Client: How does a binder grip a helical patch where oily phenylalanine, isoleucine and leucine side chains lie among charged aspartates and lysines? My target is ATP synthase subunit delta from Persephonella marina, and my binder is a nanobody.

The target sequence is: MKIDKKSLKRIVKVLLNKVPKEEAALIKVSDDLTLIQEIYRKDKDFRNFILNPSAPYEDKKKIIDSLSEKAGLDPVVKEALEYIVKTNKGNLLKIIGDEFRFEVEKFFATVKGEIITAYPIDEETINSVKEVVEKKLGKKVEFDIKQDPSIIGGIIVKAGSYILDSSLKTYLQKLEQQLTAF

The starting nanobody is: QVQLVESGGGMVQPGGSLRLSCAASGFTFFLYPMSWVRRAPGKGPEWVSTINSDGDTTSYADSVKGRFTISRDNAKNTLYLQMNSLKPEDTALYYCARLGLESSGSDIKHWGQGTQVTVSS

A model of the two together, with the target as the first chain:
Amino acid sequence: MKIDKKSLKRIVKVLLNKVPKEEAALIKVSDDLTLIQEIYRKDKDFRNFILNPSAPYEDKKKIIDSLSEKAGLDPVVKEALEYIVKTNKGNLLKIIGDEFRFEVEKFFATVKGEIITAYPIDEETINSVKEVVEKKLGKKVEFDIKQDPSIIGGIIVKAGSYILDSSLKTYLQKLEQQLTAF
Amino acid sequence: QVQLVESGGGMVQPGGSLRLSCAASGFTFFLYPMSWVRRAPGKGPEWVSTINSDGDTTSYADSVKGRFTISRDNAKNTLYLQMNSLKPEDTALYYCARLGLESSGSDIKHWGQGTQVTVSS
């Protein structure tokens, strides 16, 4: 059976965004997803029931509720499981724990950055900045784009310890300092 | 694969007691309701007792009510049947049975090889 990894990756990223980025919280959710994955892989009758399109969702929900209560699933894991089963994507449970673990590792291996601009910038400019910064750092970078008119013009790029400030505000401040220092 | 292994049978005098155990493996035990079924010599299967997945709802055949107690330990993946005040008519091969996940939970798809209980007069 073919697994839609694009959908799985999207679901796991949404799930990861809802989990506090603390060791205890991430371990709890990872353990919960691994338990579900192992039940799906090892219990053929559970797997066949979850995958059966003729079984009403209400019957599947009763099993999800029972599993959640007995295993003490984190509420965010229960919600993900409900969504997956309700939308008939139960085969994703085969590798959901593995995918969550991979996305956690990817999240912490990726440098988080900001691009601050006085005006909207196009996607091509964002990608160009991303390429330059990634080459400089030797790591993947994910940018959060922020608009701040107080910089007057230009951009400020922050990624890890790398800072490029080509804002008009900074240029004018440097010019002012030179004119007043005698 | 589902495996159910019964134990604890033996010979006992009328009025005696036995405790049957069933070790379960190959499935997620705590999700499934479980039953005991028995087969007396020359007779078909007879339902004895059922316990829900949590262990808080039990039911019994009229012939054993008040004398038998079904229980489960979900941490040990084990089903139990405490049999007290045994009678010669309790003589049978006792099977541990797993019920299905459907709403009614009535389909017995798996049972073990059984453990013999003999109550000799």
């Amino acid at each position: 059976m073919k697994i839609d990894k694009k959908s799985l990756k999207r679901i796991v990223k949404v799930l990861l965004n809802k989990v506090p980025k603390e060791e205890a919280a991430l371990i709890k959710v990872s353990d919960d997803l691994t338990l579900i994955q192992e039940i799906y892989r090892k219990d053929k009758d559970f797997r066949n029931f979850i995958l059966n399109p003729s079984a009403p969702y209400e019957d599947k929900k009763k099993i999800i509720d029972s599993l959640s209560e007995k295993a003490g699933l984190d509420p965010v894991v229960k919600e993900a499981l409900e969504y997956i089963v309700k939308t008939n994507k139960g085969n994703l449970l085969k590798i959901i724990g593995d995918e969550f673990r991979f996305e956690v590792e990817k999240f912490f291996a990726t440098v988080k950055g900001e691009i601050i601009t006085a005006y909207p910038i196009d996607e091509e400019t964002i990608n160009s900045v991303k390429e330059v910064v990634e080459k400089k750092l030797g790591k993947k970078v994910e940018f959060d784009i922020k608009q701040d008119p107080s910089i007057i013009g230009g951009i400020i790029v922050k990624a890890g310890s790398y800072i490029l400030d080509s804002s008009l505000k900074t240029y004018l401040q440097k010019l002012e300092q030179q004119l007043t220092a005698f | 694969q589902v495996q159910l292994v019964e134990s604890g049978g033996g010979m006992v005098q009328p009025g005696g007691s036995l405790r049957l155990s069933c070790a379960a493996s190959g499935f997620t035990f705590f999700l499934y309701p479980m039953s005991w079924v028995r087969r007396a010599p020359g007779k078909g299967p007879e339902w004895v007792s059922t316990i829900n997945s949590d262990g808080d709802t039990t039911s019994y055949a009229d012939s054993v009510k008040g004398r038998f107690t079904i229980s489960r330990d979900n941490a040990k993946n084990t089903l139990y049947l405490q049999m007290n005040s045994l009678k010669p008519e309790d003589t049978a091969l006792y099977y541990c049975a797993r019920l299905g996940l459907e709403s009614s939970g009535s389909d017995i798809k798996h049972w073990g090889q059984g453990t013999q209980v003999t109550v000799s007069s």

Consultant: It has to cover the oily groups while leaving the charges with water or a polar partner. All structures and binding changes here are computed predictions rather than measurements. Numbering runs sequentially along each chain, not by an antibody scheme.

Client: What happens with Tyr32 to Phe in the nanobody's CDR1 loop, plus Ser103 to Val in CDR3?

Consultant: Predicted affinity falls. Each mutation removes a hydroxyl, but neither this variant nor the start has a reliable pose, so I cannot identify a lost bond. The start remains our baseline, the best design so far.

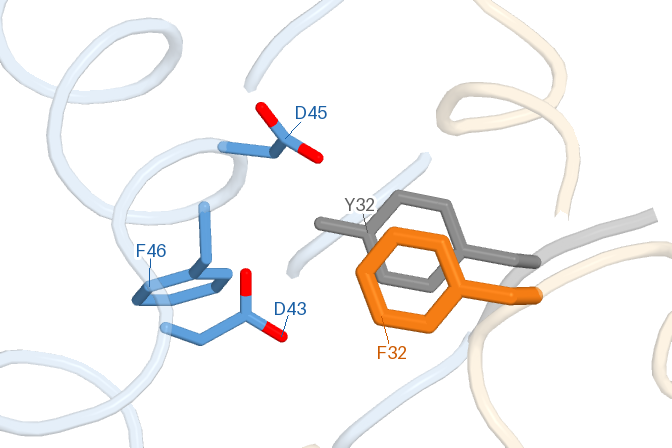
Tyr32 to Phe is shown with the old side chain gray, the new one orange, and target Asp43, Asp45 and Phe46 blue. These views use one predicted model apiece and draw its polar contacts as dashes; only those that persist from model to model count as bonds in the text.

Client: And Thr28 to Ala in CDR1?

Consultant: Predicted binding is about the same, so Thr28 stays. The side chain shrinks to a methyl group, and the binder's placement is still uncertain.

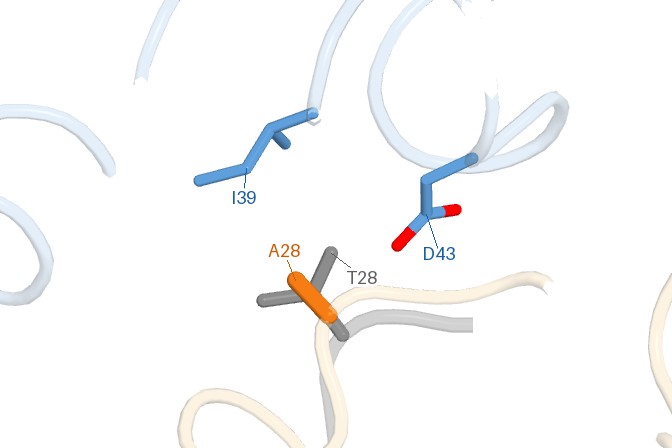
Thr28 to Ala is shown with target Ile39 and Asp43.

Client: What about Thr28 to Met together with Tyr32 to Met?

Consultant: That variant ranks lower and is dropped. Flexible, nonpolar chains replace two hydroxyl-bearing ones, but there are no dependable contacts to explain the loss.

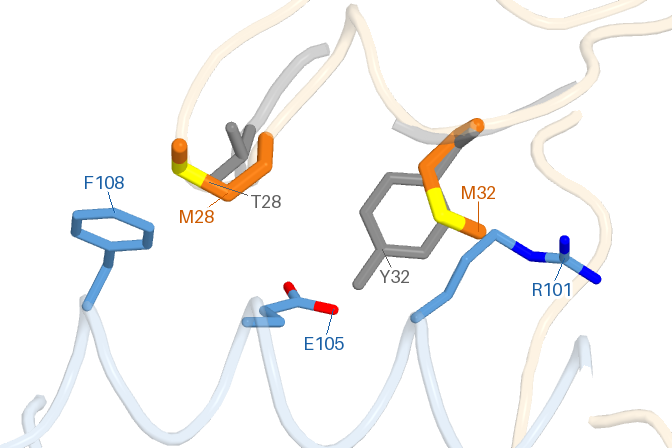
Thr28 to Met and Tyr32 to Met appear near target Arg101, Glu105 and Phe108, with the old binder laid onto the new pose.

Client: How about Pro33 to Ser in CDR1 with Ser106 to Arg in CDR3?

Consultant: The ranking is essentially unchanged, and neither is kept. Removing a rigid ring and adding a positive charge leaves the pose unresolved.

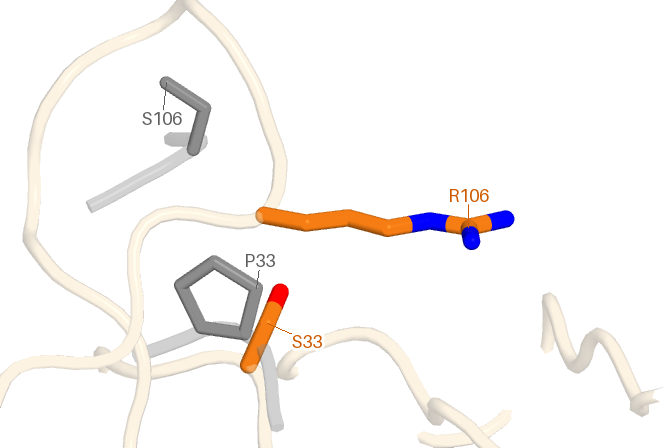
Pro33 to Ser and Ser106 to Arg are shown with no target residue close enough to draw.

Client: What does Phe30 to Ile do in CDR1?

Consultant: Predicted affinity rises, making this the baseline. A credible pose now emerges, with Ile30 resting against target Lys70. Lysine has a hydrocarbon stem beneath its charged tip, which may suit a branched, nonpolar neighbor.

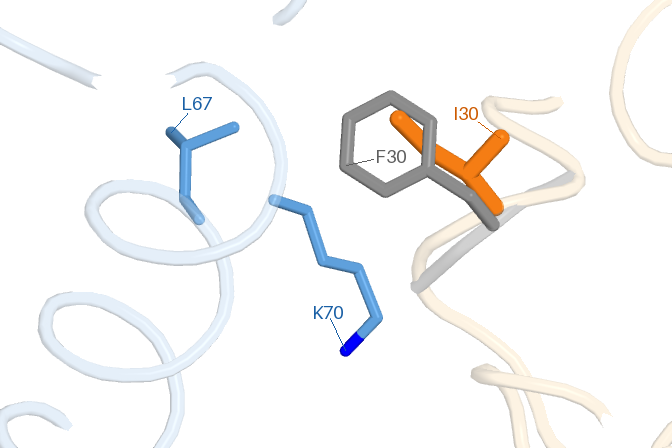
Phe30 to Ile is shown with target Leu67 and Lys70.

Client: And Ser53 to Trp in CDR2?

Consultant: It is expected to hurt badly, so serine stays. Ser53 hydrogen-bonds to target Lys70, whereas the tryptophan variant cannot be placed with confidence. The large ring probably sacrifices that bond and crowds the site.

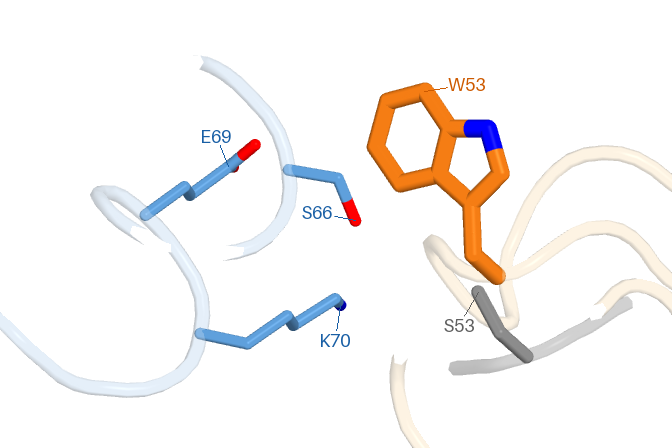
Ser53 to Trp is shown with target Ser66, Glu69 and Lys70.

Client: What about Leu101 to Phe in CDR3?

Consultant: Predicted binding is weaker, and leucine is retained. Leu101 nestles against target Phe46 and Ile63. Phenylalanine reaches those plus Asp45 and Phe49, while binder Ser103 gains contact with target Asp59 and Lys62, including a hydrogen bond to the Asp59 backbone. These additions do not explain the loss, and they show that touching more need not mean fitting better.

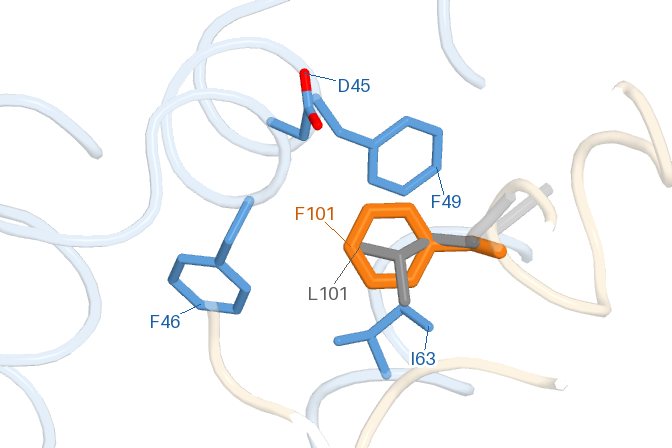
Leu101 to Phe is shown with target Asp45, Phe46, Phe49 and Ile63.

Client: Suppose CDR1 takes both Gly26 to Tyr and Ile30 to Asp?

Consultant: The pair is predicted to destabilize the complex and is discarded. In the baseline, Gly26 grazes target Lys42 and Ile30 lies against Lys70; afterward, the pose is uncertain. Aspartate might seem a natural partner for lysine, but it gives up nonpolar surface. Either that or the bulk at position 26 could be responsible.

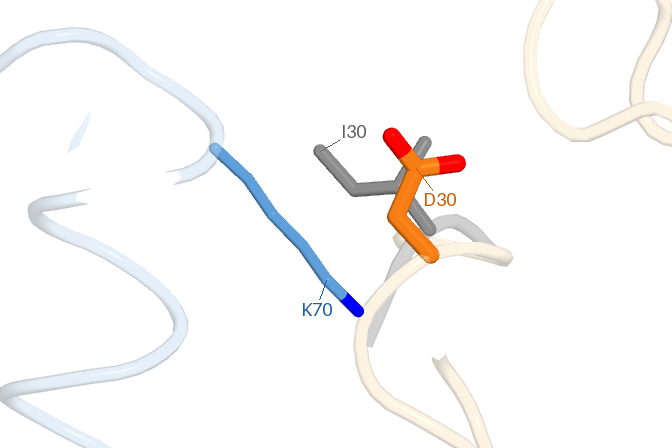
Ile30 to Asp is shown with target Lys70.

Client: How does Arg98 to His in CDR3 fare?

Consultant: It ranks higher and joins Ile30 in the baseline. Arg98 forms a salt bridge with target Asp45, while His98 simply sits against that residue. The compact ring may fit more comfortably, though the contacts alone do not explain why giving up a salt bridge is favored.

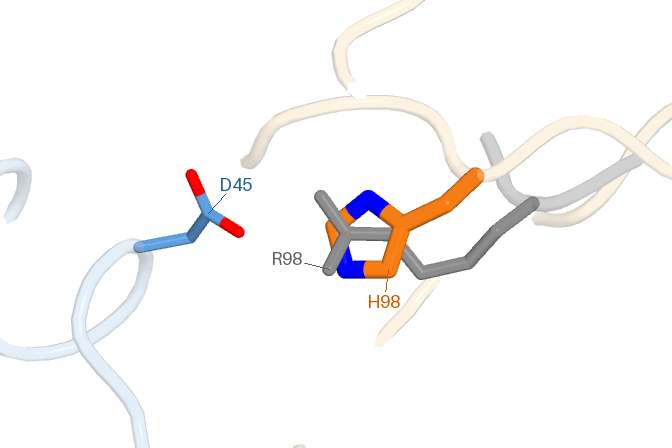
Arg98 to His is shown with target Asp45.

Client: What about Ile30 to Tyr?

Consultant: Predicted affinity falls, so isoleucine stays. Both residues lean on target Lys70 and hydrogen-bond to it through their backbone. With those contacts unchanged, the cause is unclear; perhaps the hydroxyl is poorly accommodated.

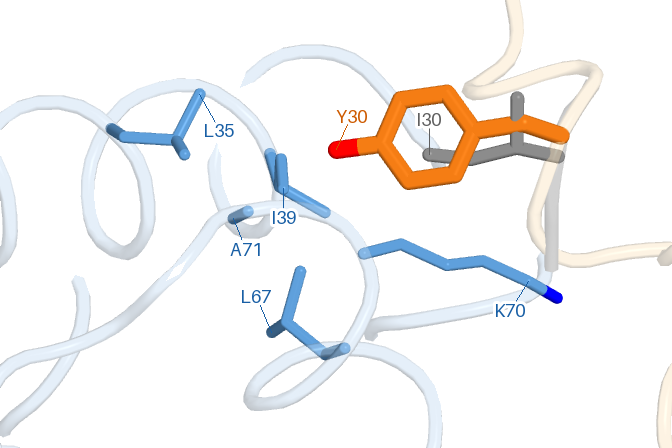
Ile30 to Tyr is shown with target Leu35, Ile39, Leu67, Lys70 and Ala71.

Client: And Ile30 to Phe, restoring the original residue?

Consultant: It ranks about level, and the baseline keeps Ile30. Phenylalanine preserves both interactions with target Lys70 and adds contact with Leu67. Isoleucine's earlier advantage is not evident with His98 present, so it may depend on the surrounding sequence.

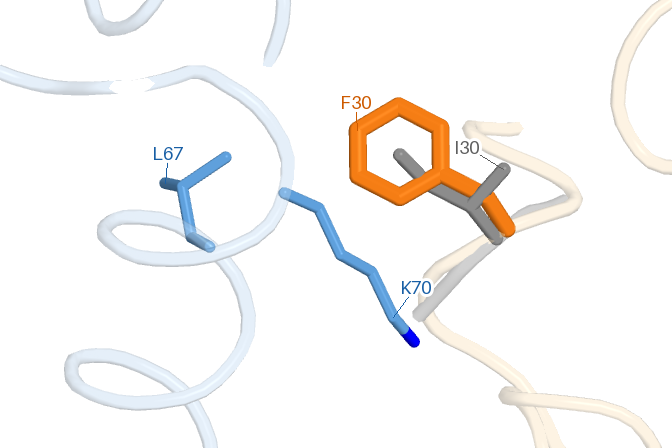
Ile30 to Phe is shown with target Leu67 and Lys70.

Client: What does Ile30 to Gln do?

Consultant: Predicted binding is far weaker, and the variant is set aside. The arrangement against target Lys70 gives way to an unreliable pose. Taken with the other variants, this suggests that position 30 prefers a wholly nonpolar side chain.

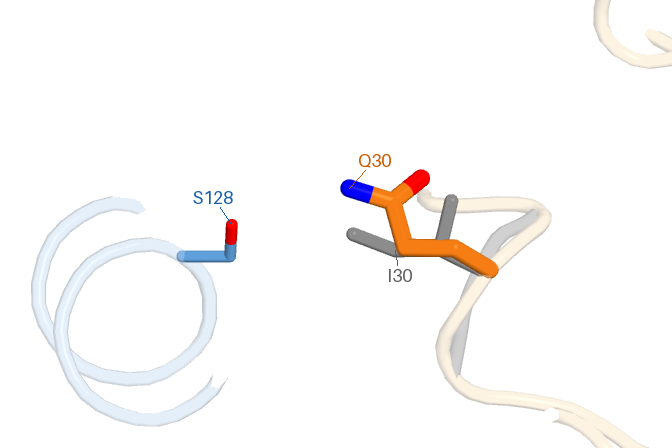
Ile30 to Gln appears near target Ser128, with the old binder laid onto the new pose.

Client: How about Leu101 to Tyr?

Consultant: Predicted affinity hardly moves, so Leu101 remains. Leucine contacts target Phe46, Phe49 and Ile63. The tyrosine variant adopts a different pose, where Tyr101 meets target Asp165 and their backbones hydrogen-bond. The tie therefore says little about whether tyrosine fits the original patch.

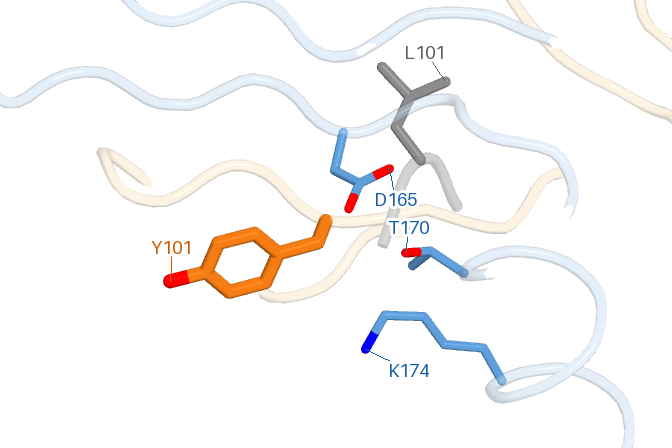
Leu101 to Tyr appears near target Asp165, Thr170 and Lys174, with the old binder laid onto the new pose.

Client: And Ser103 to Pro combined with Ser106 to Arg?

Consultant: Together they are predicted to stabilize the complex, and both enter the baseline. Ser103 only brushes target Asp59, whereas proline settles against it and may stiffen CDR3. Position 106 makes no lasting target contact before or after. That hints at proline, but no variant tests either mutation alone.

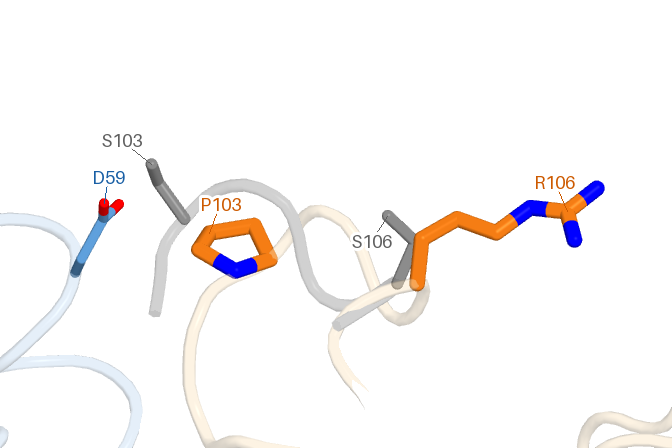
Ser103 to Pro and Ser106 to Arg are shown with target Asp59.

Client: What about Tyr32 to His in CDR1 with Glu102 to Leu in CDR3?

Consultant: Predicted affinity falls sharply, and the baseline stands. Tyr32 lies against target Asp43 and Asp45, hydrogen-bonding to Asp43 and the Phe46 backbone, while binder Glu102 rests on target Phe49. The variant has no trustworthy pose. Histidine may be too short to reproduce tyrosine's bonds, but the leucine could also be at fault.

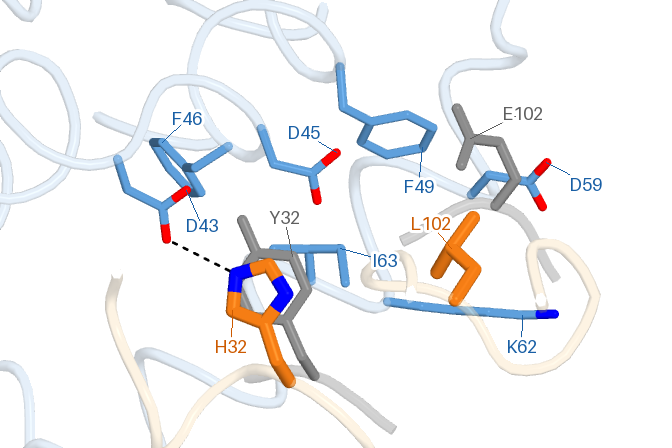
Tyr32 to His and Glu102 to Leu are shown with target residues including Asp43, Asp45, Phe46 and Phe49.

Client: Which design comes out best overall?

Consultant: The one carrying Phe30 to Ile, Arg98 to His, Ser103 to Pro and Ser106 to Arg. It ranks far higher than the start, with moderate confidence in its predicted interface.

Its sequence is: QVQLVESGGGMVQPGGSLRLSCAASGFTFILYPMSWVRRAPGKGPEWVSTINSDGDTTSYADSVKGRFTISRDNAKNTLYLQMNSLKPEDTALYYCAHLGLEPSGRDIKHWGQGTQVTVSS

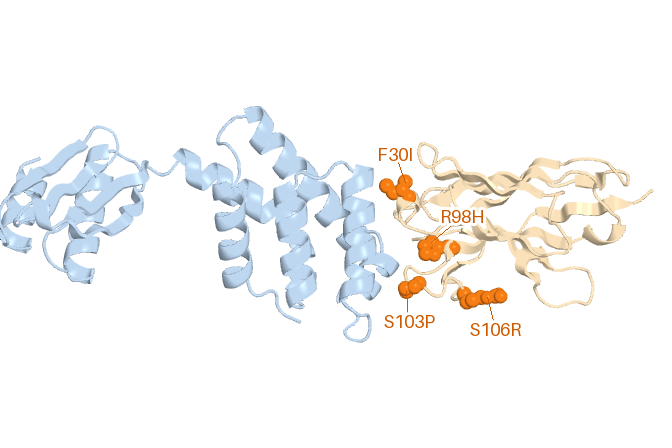
The whole complex shows the target in pale blue and the binder in pale orange, with side chains that differ from the start as orange spheres.

Client: So what does this target want from a binder?

Consultant: The predictions favor nonpolar contacts bordered by polar partners. Binder Leu101 covers target Phe46, Phe49 and Ile63, while binder Leu31 meets target Phe46, Ser66 and Leu67. Target Lys70 takes a nonpolar neighbor at binder position 30, isoleucine or phenylalanine, plus a hydrogen bond from Ser53 and a salt bridge from Asp54.

Along the acidic edge, binder Thr28 and Tyr32 hydrogen-bond to target Asp43, and binder His98 and His110 engage target Asp45. Binder Glu102 and Pro103 extend the contact to target Phe49 and Asp59. Leu31, Asp54 and His110 are never mutated, so their roles rest on the modelled structure alone.

The predictions disfavor tryptophan at 53, phenylalanine at 101, and glutamine or tyrosine at 30, and they prefer histidine to arginine at 98. They also lean toward keeping Tyr32, since every variant replacing it ranks lower, although each carries a second mutation.